Mutational analysis of a minibinder against a Cellulomonas YCII-related domain-containing protein

The site on this YCII-related domain-containing protein from Cellulomonas posed a mixed chemical problem. A helix bearing both charged and small nonpolar side chains lay beside strands that offered backbone hydrogen-bonding groups and aromatic rings, so a binder had to cover nonpolar surface while accommodating the polar groups around it. All structures and binding outcomes described here were computed, and none was measured.

Target sequence: MSTTTTWTVLLYGDEASWKALDGPALEALDASHRTFVARCAADGHEILASEQLEYAATARVVRRSAGRPAAPTDGPFAETAEQLGGFYLVRTADGVALAQLVAEVLTEDADIRPSVDHSA

Starting minibinder, 91 residues: SKKEKLEEILKELDKLEKRAKKLEKKRKAGEKGLEKEEEEIYEILKRLIKEVDELLGQPFFAFFSEKSFKEHSKGYVETLKAVVQAALARQ

Modelled complex:
Amino acid sequence: MSTTTTWTVLLYGDEASWKALDGPALEALDASHRTFVARCAADGHEILASEQLEYAATARVVRRSAGRPAAPTDGPFAETAEQLGGFYLVRTADGVALAQLVAEVLTEDADIRPSVDHSA
Amino acid sequence: SKKEKLEEILKELDKLEKRAKKLEKKRKAGEKGLEKEEEEIYEILKRLIKEVDELLGQPFFAFFSEKSFKEHSKGYVETLKAVVQAALARQ
Repeated sequence: MSTTTTWTVLLYGDEASWKALDGPALEALDASHRTFVARCAADGHEILASEQLEYAATARVVRRSAGRPAAPTDGPFAETAEQLGGFYLVRTADGVALAQLVAEVLTEDADIRPSVDHSA
Repeated sequence: SKKEKLEEILKELDKLEKRAKKLEKKRKAGEKGLEKEEEEIYEILKRLIKEVDELLGQPFFAFFSEKSFKEHSKGYVETLKAVVQAALARQ
């Protein structure tokens, strides 16, 4: 029986590009996520949680200066065009296979890392 | 049992899939007035998603809007069937 680890899949994209998607292109994006969900089920990657985030302008941002927080401000947090759009939290015995599946099926940029296990 | 409940859900999904395929065919043919059937399929699909999530502890569809569920119900039914089938294979 293989040992499982929890991995976080952080999904990034250009919000202007997402806002411009028309019906067929939006359906293609949604279909890629449906395929990802089905493939995770088939391959034994257990999706523990997922969320699609609202656009970054809706965020509240807290920054530190000299160890002290400034008052919260509106988003975006990042200065780049690519913004965090959502995530999957996945329990799997094979995080490398999970990352390969993300690359194969999804179209977003992704940062895929094992989550710290605090259960001892 | 969990297996029995998943089997019942799969039977409901088979029936729903037939309705969703017919709806998609009508939509591709340009037929109008499909809103009632779209809404009925959506409500059944929403219930079945909740039942599967409760059985499996896997909230599969956070990335999807009500509009997408209604307009592309066939795809969501197919995906949920795949999830249930994989879970049954592991029972």

The binder met the site mainly through a loop spanning its residues 58 to 64 and through its fourth helix. All mutations were in the binder. Each variant was compared with the parent sequence, meaning the best design obtained up to that point.

(1) The first variant carried isoleucine in place of Phe64 and asparagine in place of Arg90. Phe64 had rested against target Asp30, His33 and Arg34, and Arg90 had hydrogen-bonded to the backbone of target Ala41. The predicted binding verdict was strongly unfavorable, and the parent was retained. The binder could not be placed reliably, so neither mutation could be singled out.

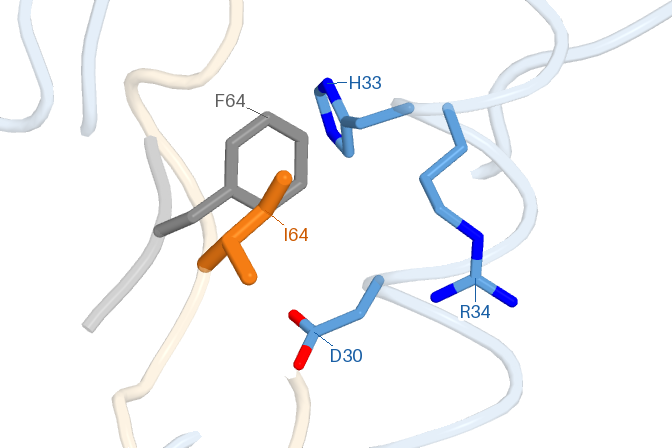
Isoleucine in place of Phe64 near target Asp30, His33 and Arg34, with the old side chain gray, the new one orange and target residues blue. The close-ups each come from a single predicted structure, whose polar contacts are dashed; only those that persist from model to model count as bonds in the text.

(2) Tryptophan was introduced in place of Phe63, a loop residue that sat in a pocket formed by target Leu11, His33, Ser50, Glu51, Gln52, Gly86, Phe87 and Tyr88. This sequence was predicted to bind more tightly and became the parent. Trp63 kept those contacts and added hydrogen bonds to target Ser50 and the backbone of Glu51 and Phe87, while binder Gln58 gained one to the backbone of target Ile47. The larger ring, with its NH donor, probably suited a pocket lined by both nonpolar and polar groups.

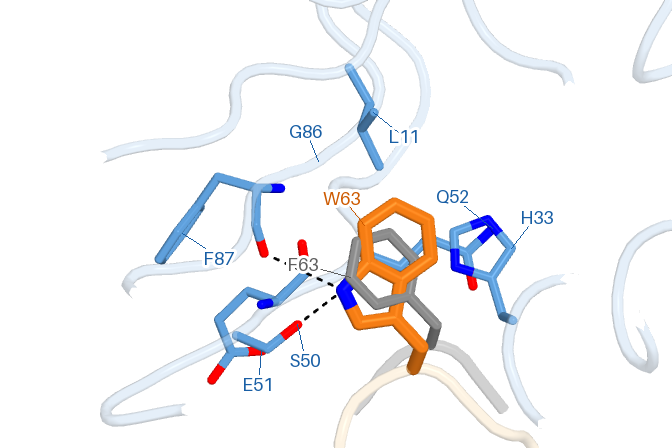
Tryptophan in place of Phe63 among target Leu11, His33, Ser50, Glu51, Gln52, Gly86 and Phe87.

(3) Leucine was tested in place of Ala62, a loop residue that grazed target Ser50. The mutation was a large predicted loss for binding and was discarded. No dependable complex emerged, although a branched, nonpolar side chain may have fitted poorly against this polar stretch of strand.

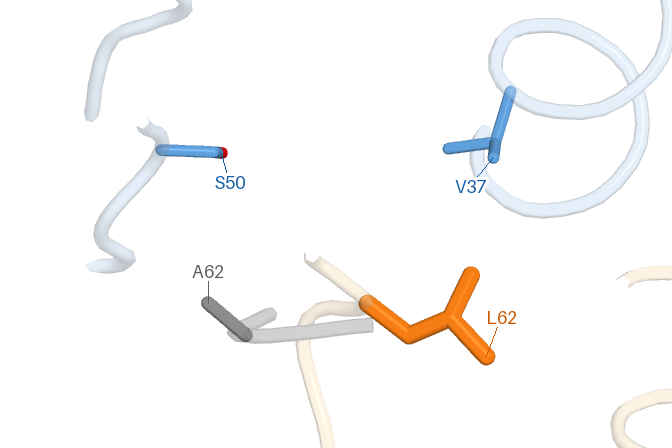
Leucine in place of Ala62, with target Val37 and Ser50.

(4) Tyrosine in place of Phe64 was combined with alanine in place of Tyr76, on the fourth helix. Both original rings had contacted target Arg34, and Phe64 also His33. Under this variant, the modelled interaction was strongly disfavored, and the parent stood. Tyr64 only brushed target Asp30, and Ala76 only brushed Arg34. New contacts with target Glu27 and Ala38 appeared, but binder Gln58 and Arg90 each lost a hydrogen bond. Uncovering Arg34 from both positions may have contributed.

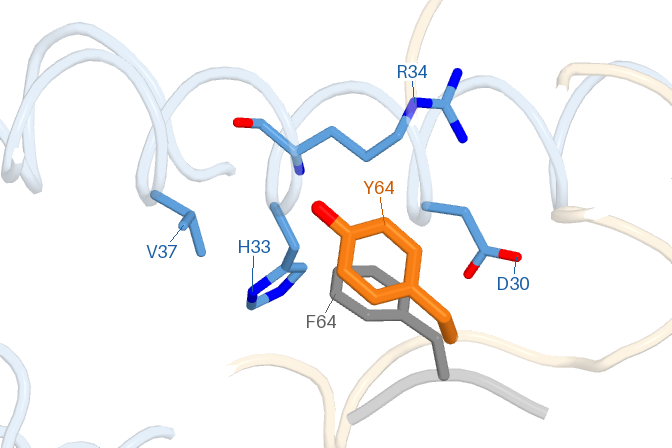
Tyrosine in place of Phe64, with target Asp30, His33, Arg34 and Val37.

(5) Tyrosine in place of Phe64 was next paired with serine in place of Thr79, which had lain against target Arg34 and Val37. The pair was expected to weaken the complex greatly and was dropped. No reliable binding geometry was found, leaving the added hydroxyl at position 64 and the lost methyl at 79 both as possible causes.

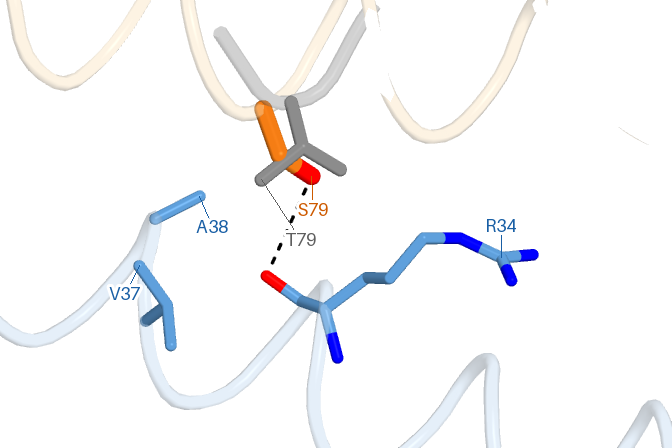
Serine in place of Thr79, with target Arg34, Val37 and Ala38.

(6) Glutamate was introduced in place of Ser68, a third-helix residue hydrogen-bonded to target Asp30. The computed verdict was strongly unfavorable, and the parent was kept. The binder's position became uncertain. A longer, negatively charged side chain would plausibly have lost the hydrogen bond and repelled target Asp30 and Glu27.

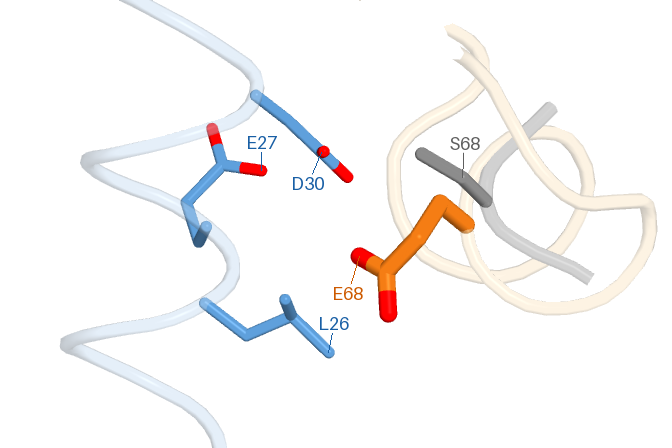
Glutamate in place of Ser68, with target Leu26, Glu27 and Asp30.

(7) Leucine was tested in place of Arg90, which hydrogen-bonded to the backbone of target Ala41 and Ala42 near the end of their helix. The sequence was predicted to bind more loosely and was not adopted. Leu90 made no lasting contact, and complete disengagement from this edge of the site may have accounted for the decline.

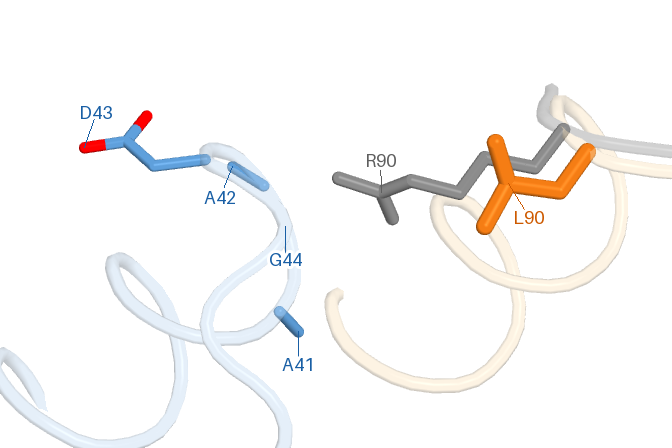
Leucine in place of Arg90, with target Ala41, Ala42, Asp43 and Gly44.

(8) This variant carried leucine in place of Pro59 and glycine in place of Ala62. Pro59 had contacted target Leu48 and Ala49, while Ala62 lightly touched Ser50. The pair was a predicted gain for binding, and both were carried forward. Leu59 contacted target Ala49 and hydrogen-bonded through its backbone to Ile47 and Ser50, and the Gly62 backbone bonded to target Ser50 and Gln52. Binder Gln58, Phe61 and Trp63 also gained contacts. Replacing proline frees a backbone NH and glycine adds flexibility, which together probably let the loop pair with the target strand, although their contributions were not separated.

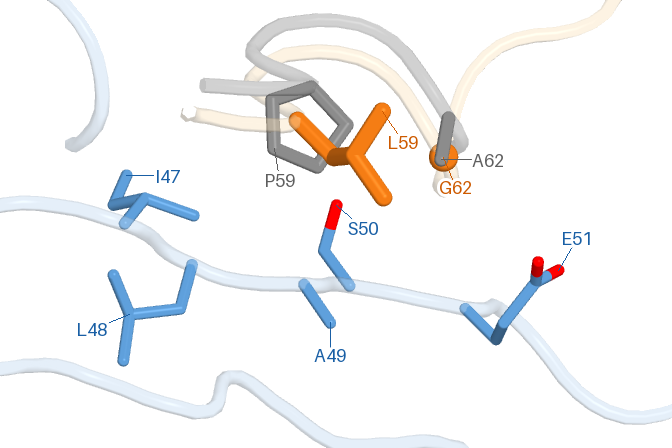
Leucine in place of Pro59 and glycine in place of Ala62, with target Ile47, Leu48, Ala49, Ser50 and Glu51.

(9) Tyrosine in place of Phe64 was combined with lysine in place of His72. Phe64 had contacted target His33 and Arg34, and His72, in a loop, had touched and hydrogen-bonded to target Glu27. Interaction was predicted to be strongly disfavored, and the parent was unchanged. Lys72 formed a salt bridge with Glu27, but Tyr64 held no persistent contact. Recurring losses cast suspicion on Tyr64, although it was never tested alone.

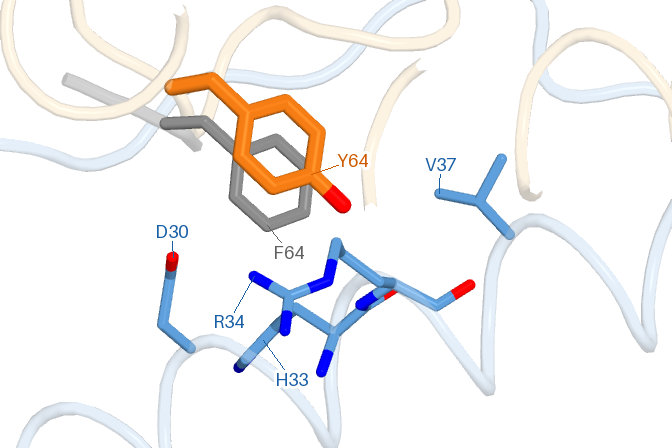
Tyrosine in place of Phe64 beside target Asp30, His33, Arg34 and Val37.

(10) Valine was introduced in place of Leu59, which contacted target Ala49 and made backbone hydrogen bonds to Ile47 and Ser50. The mutation was expected to strengthen the complex and entered the parent sequence. Val59 preserved these interactions and added contact with target Leu48. Its beta-branched side chain favors an extended backbone, which probably suited pairing with the strand.

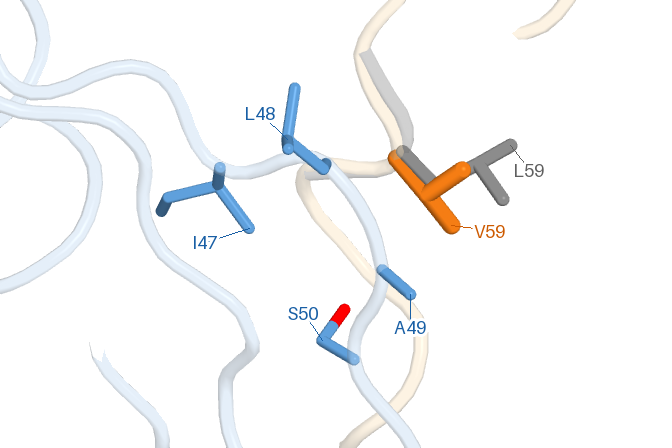
Valine in place of Leu59, with target Ile47, Leu48, Ala49 and Ser50.

(11) Glutamate was tested in place of Phe64, which now lay against target Asp30, His33 and Arg34. The predicted verdict was roughly neutral, and Phe64 was retained. Glu64 lost the ring's contacts and approached the like charge of Asp30, while binder Trp63 lost its packing against target Ser50. The contacts did not explain this tolerance, but the result suggested that the ring was dispensable in this parent.

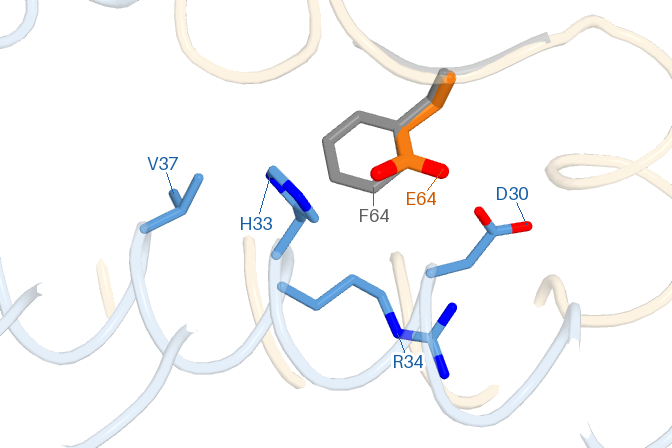
Glutamate in place of Phe64, with target Asp30, His33, Arg34 and Val37.

(12) Glutamine in place of binder Glu43 accompanied methionine in place of Phe60. Glu43, on the second helix, had no consistent target contact, while Phe60 rested on target Val37. The sequence was predicted to bind more tightly and became the parent. Met60 reached both target Val37 and Ile47, binder Val59 gained a backbone-to-backbone hydrogen bond with target Ser50, and Gln43 remained outside the interface. Flexible methionine may have fitted better between helix and strand, although an effect of removing the Glu43 charge could not be excluded.

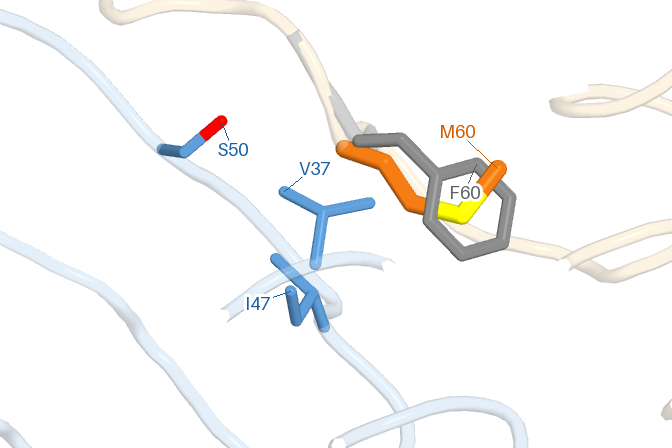
Methionine in place of Phe60, with target Val37, Ile47 and Ser50.

(13) Leucine in place of Phe61 was paired with tyrosine in place of Arg90. Phe61 had covered target Val37, and Arg90 had bonded to the backbone of target Ala41 and Ala42. The combination was a large predicted loss for binding and was discarded. Leu61 merely grazed target Ser50, Tyr90 skimmed target Ala41 through Gly44, and binder Met60 lost target Ile47, though His72 regained its hydrogen bond to target Glu27. Loosened nonpolar packing was a plausible cause, but neither mutation was isolated.

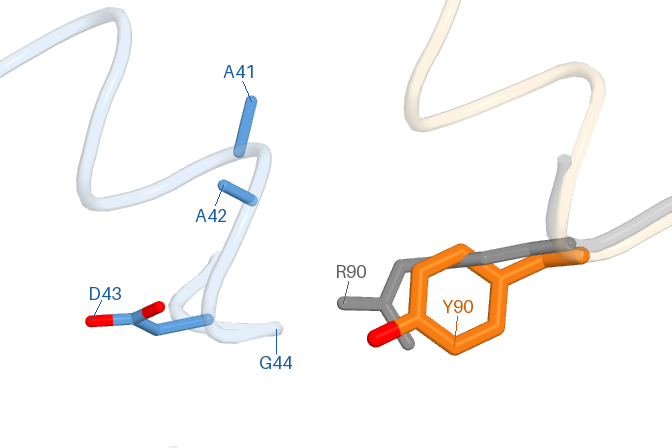
Tyrosine in place of Arg90, with target Ala41, Ala42, Asp43 and Gly44.

(14) Aspartate was introduced in place of both Tyr76 and Ala86, fourth-helix residues that contacted target Arg34 and Ala41, respectively. The modelled interaction was strongly disfavored, and the parent was kept. Asp76 formed a salt bridge with Arg34, but Asp86 made no stable contact. The loop also shifted, with binder Gln58 leaving target Glu46 and Ile47 for Leu48. One salt bridge probably could not offset the lost packing and a charge facing nonpolar surface.

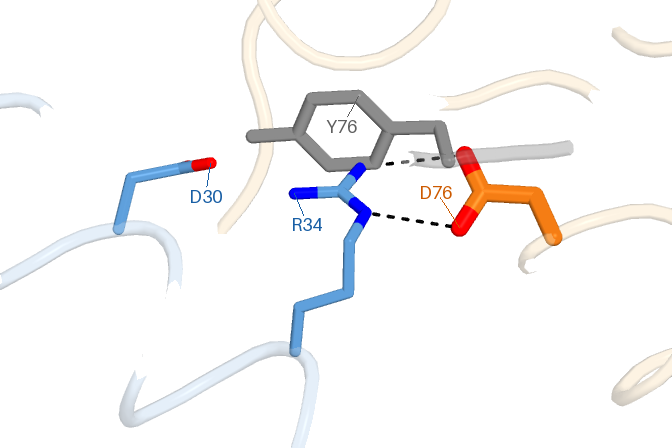
Aspartate in place of Tyr76, with target Asp30 and Arg34.

(15) This variant carried leucine in place of Trp63, which filled the pocket, and lysine in place of Ser68, which hydrogen-bonded to target Asp30. It was expected to weaken the complex and was not adopted. Leu63 kept target Ser50, Glu51, Gln52 and Tyr88 but lost Leu11, His33, Gly85, Gly86 and the Phe87 hydrogen bond. Lys68 touched Asp30 without forming a salt bridge. Despite new contacts from binder Phe64, His72 and Tyr76, an underfilled pocket and the lost serine bond may both have been costly.

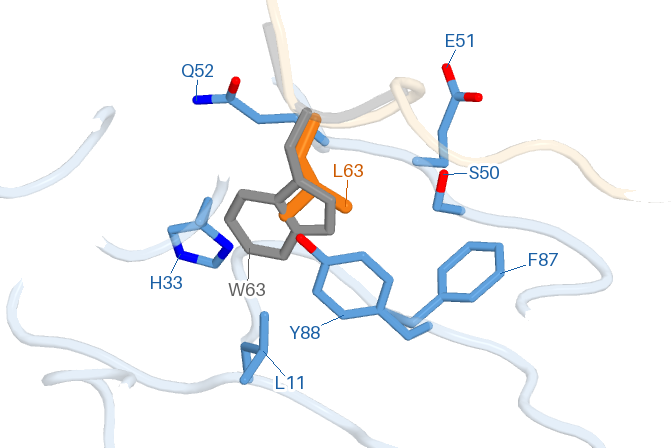
Leucine in place of Trp63, with target Leu11, His33, Ser50, Glu51, Gln52, Phe87 and Tyr88.

(16) Phenylalanine was tested in place of Arg90, the hydrogen-bond partner of target Ala41 and Ala42. The predicted verdict was approximately neutral, and arginine stayed. Phe90 settled against target Gly44, which may have compensated for the lost bonds.

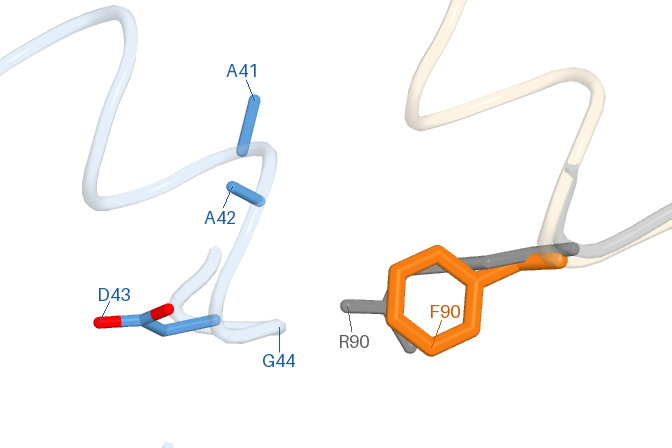
Phenylalanine in place of Arg90, with target Ala41, Ala42, Asp43 and Gly44.

(17) Glutamine was then tested in place of Arg90, which made the same bonds to the target backbone. The sequence was predicted to bind about as tightly, and the parent was retained. Gln90 made only slight contact with target Ala41, suggesting that the arginine hydrogen bonds were not essential.

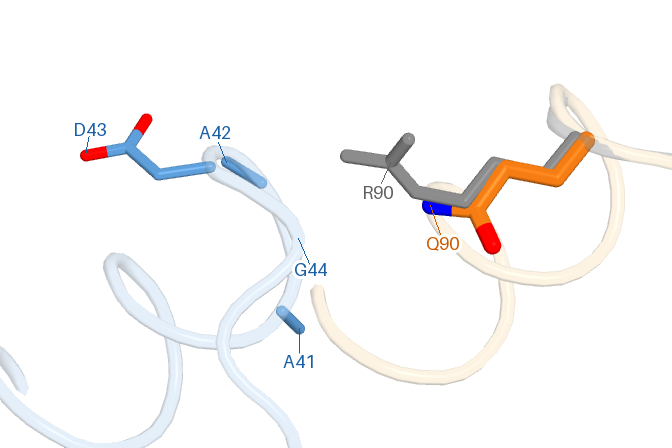
Glutamine in place of Arg90, with target Ala41, Ala42, Asp43 and Gly44.

(18) Glutamine was introduced in place of Gly62, whose backbone bonded to target Ser50 and Gln52. The mutation was computed to be roughly binding-neutral and was not carried forward. Gln62 gave up those bonds but lay against target Ser50 and Glu51, hydrogen-bonding to the latter. Binder Val59 lost a backbone bond to Ser50, and Trp63 traded packing against target Gly85 for Phe87. New polar contact apparently balanced the losses, so size alone was unlikely to explain the earlier leucine result.

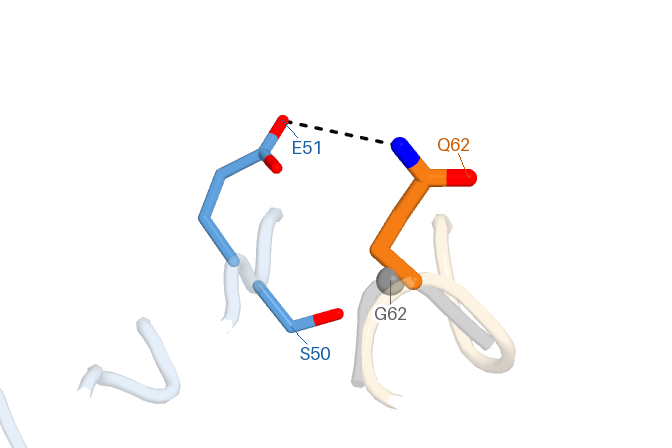
Glutamine in place of Gly62, with target Ser50 and Glu51.

The best design was variant 12, which differed from the start by Gln43, Val59, Met60, Gly62 and Trp63. Its interface was confidently modelled, and its predicted binding was far better than that of the starting design.

Final sequence: SKKEKLEEILKELDKLEKRAKKLEKKRKAGEKGLEKEEEEIYQILKRLIKEVDELLGQVMFGWFSEKSFKEHSKGYVETLKAVVQAALARQ

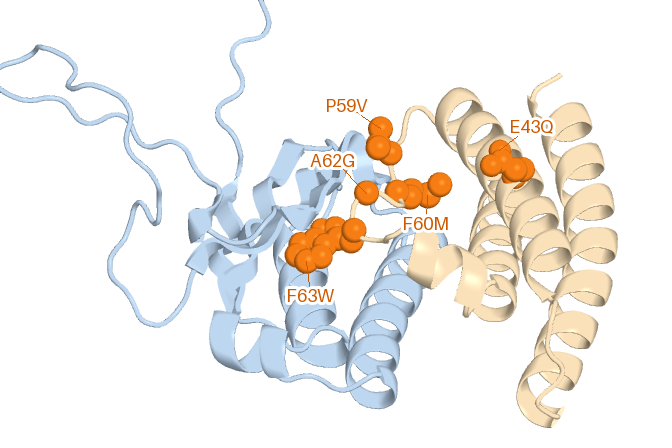
The final complex, with the target pale blue, the binder pale orange and side chains differing from the start as orange spheres.

Overall, the predictions favored a binder loop that paired with the target backbone from Ile47 to Gln52 and filled the adjoining pocket. They favored tryptophan at binder position 63, beta-branched valine at 59, and glycine or polar glutamine at 62. The best design covered target Val37 with Met60 and Phe61, bonded to target Asp30 through Ser68, and laid Tyr76, Thr79, Val83 and Ala86 along the target helix from Arg34 to Ala41. Position 90 accepted arginine, glutamine or phenylalanine, and position 64 tolerated glutamate as well as phenylalanine. The predictions argued against leucine at 62 or 90 and glutamate at 68. Less certainly, because these were tested only in combination, they disfavored tyrosine or isoleucine at 64, leucine at 61 or 63, smaller side chains at 76 or 79, and aspartate at 86. Neither new salt bridge rescued a variant that had lost packing.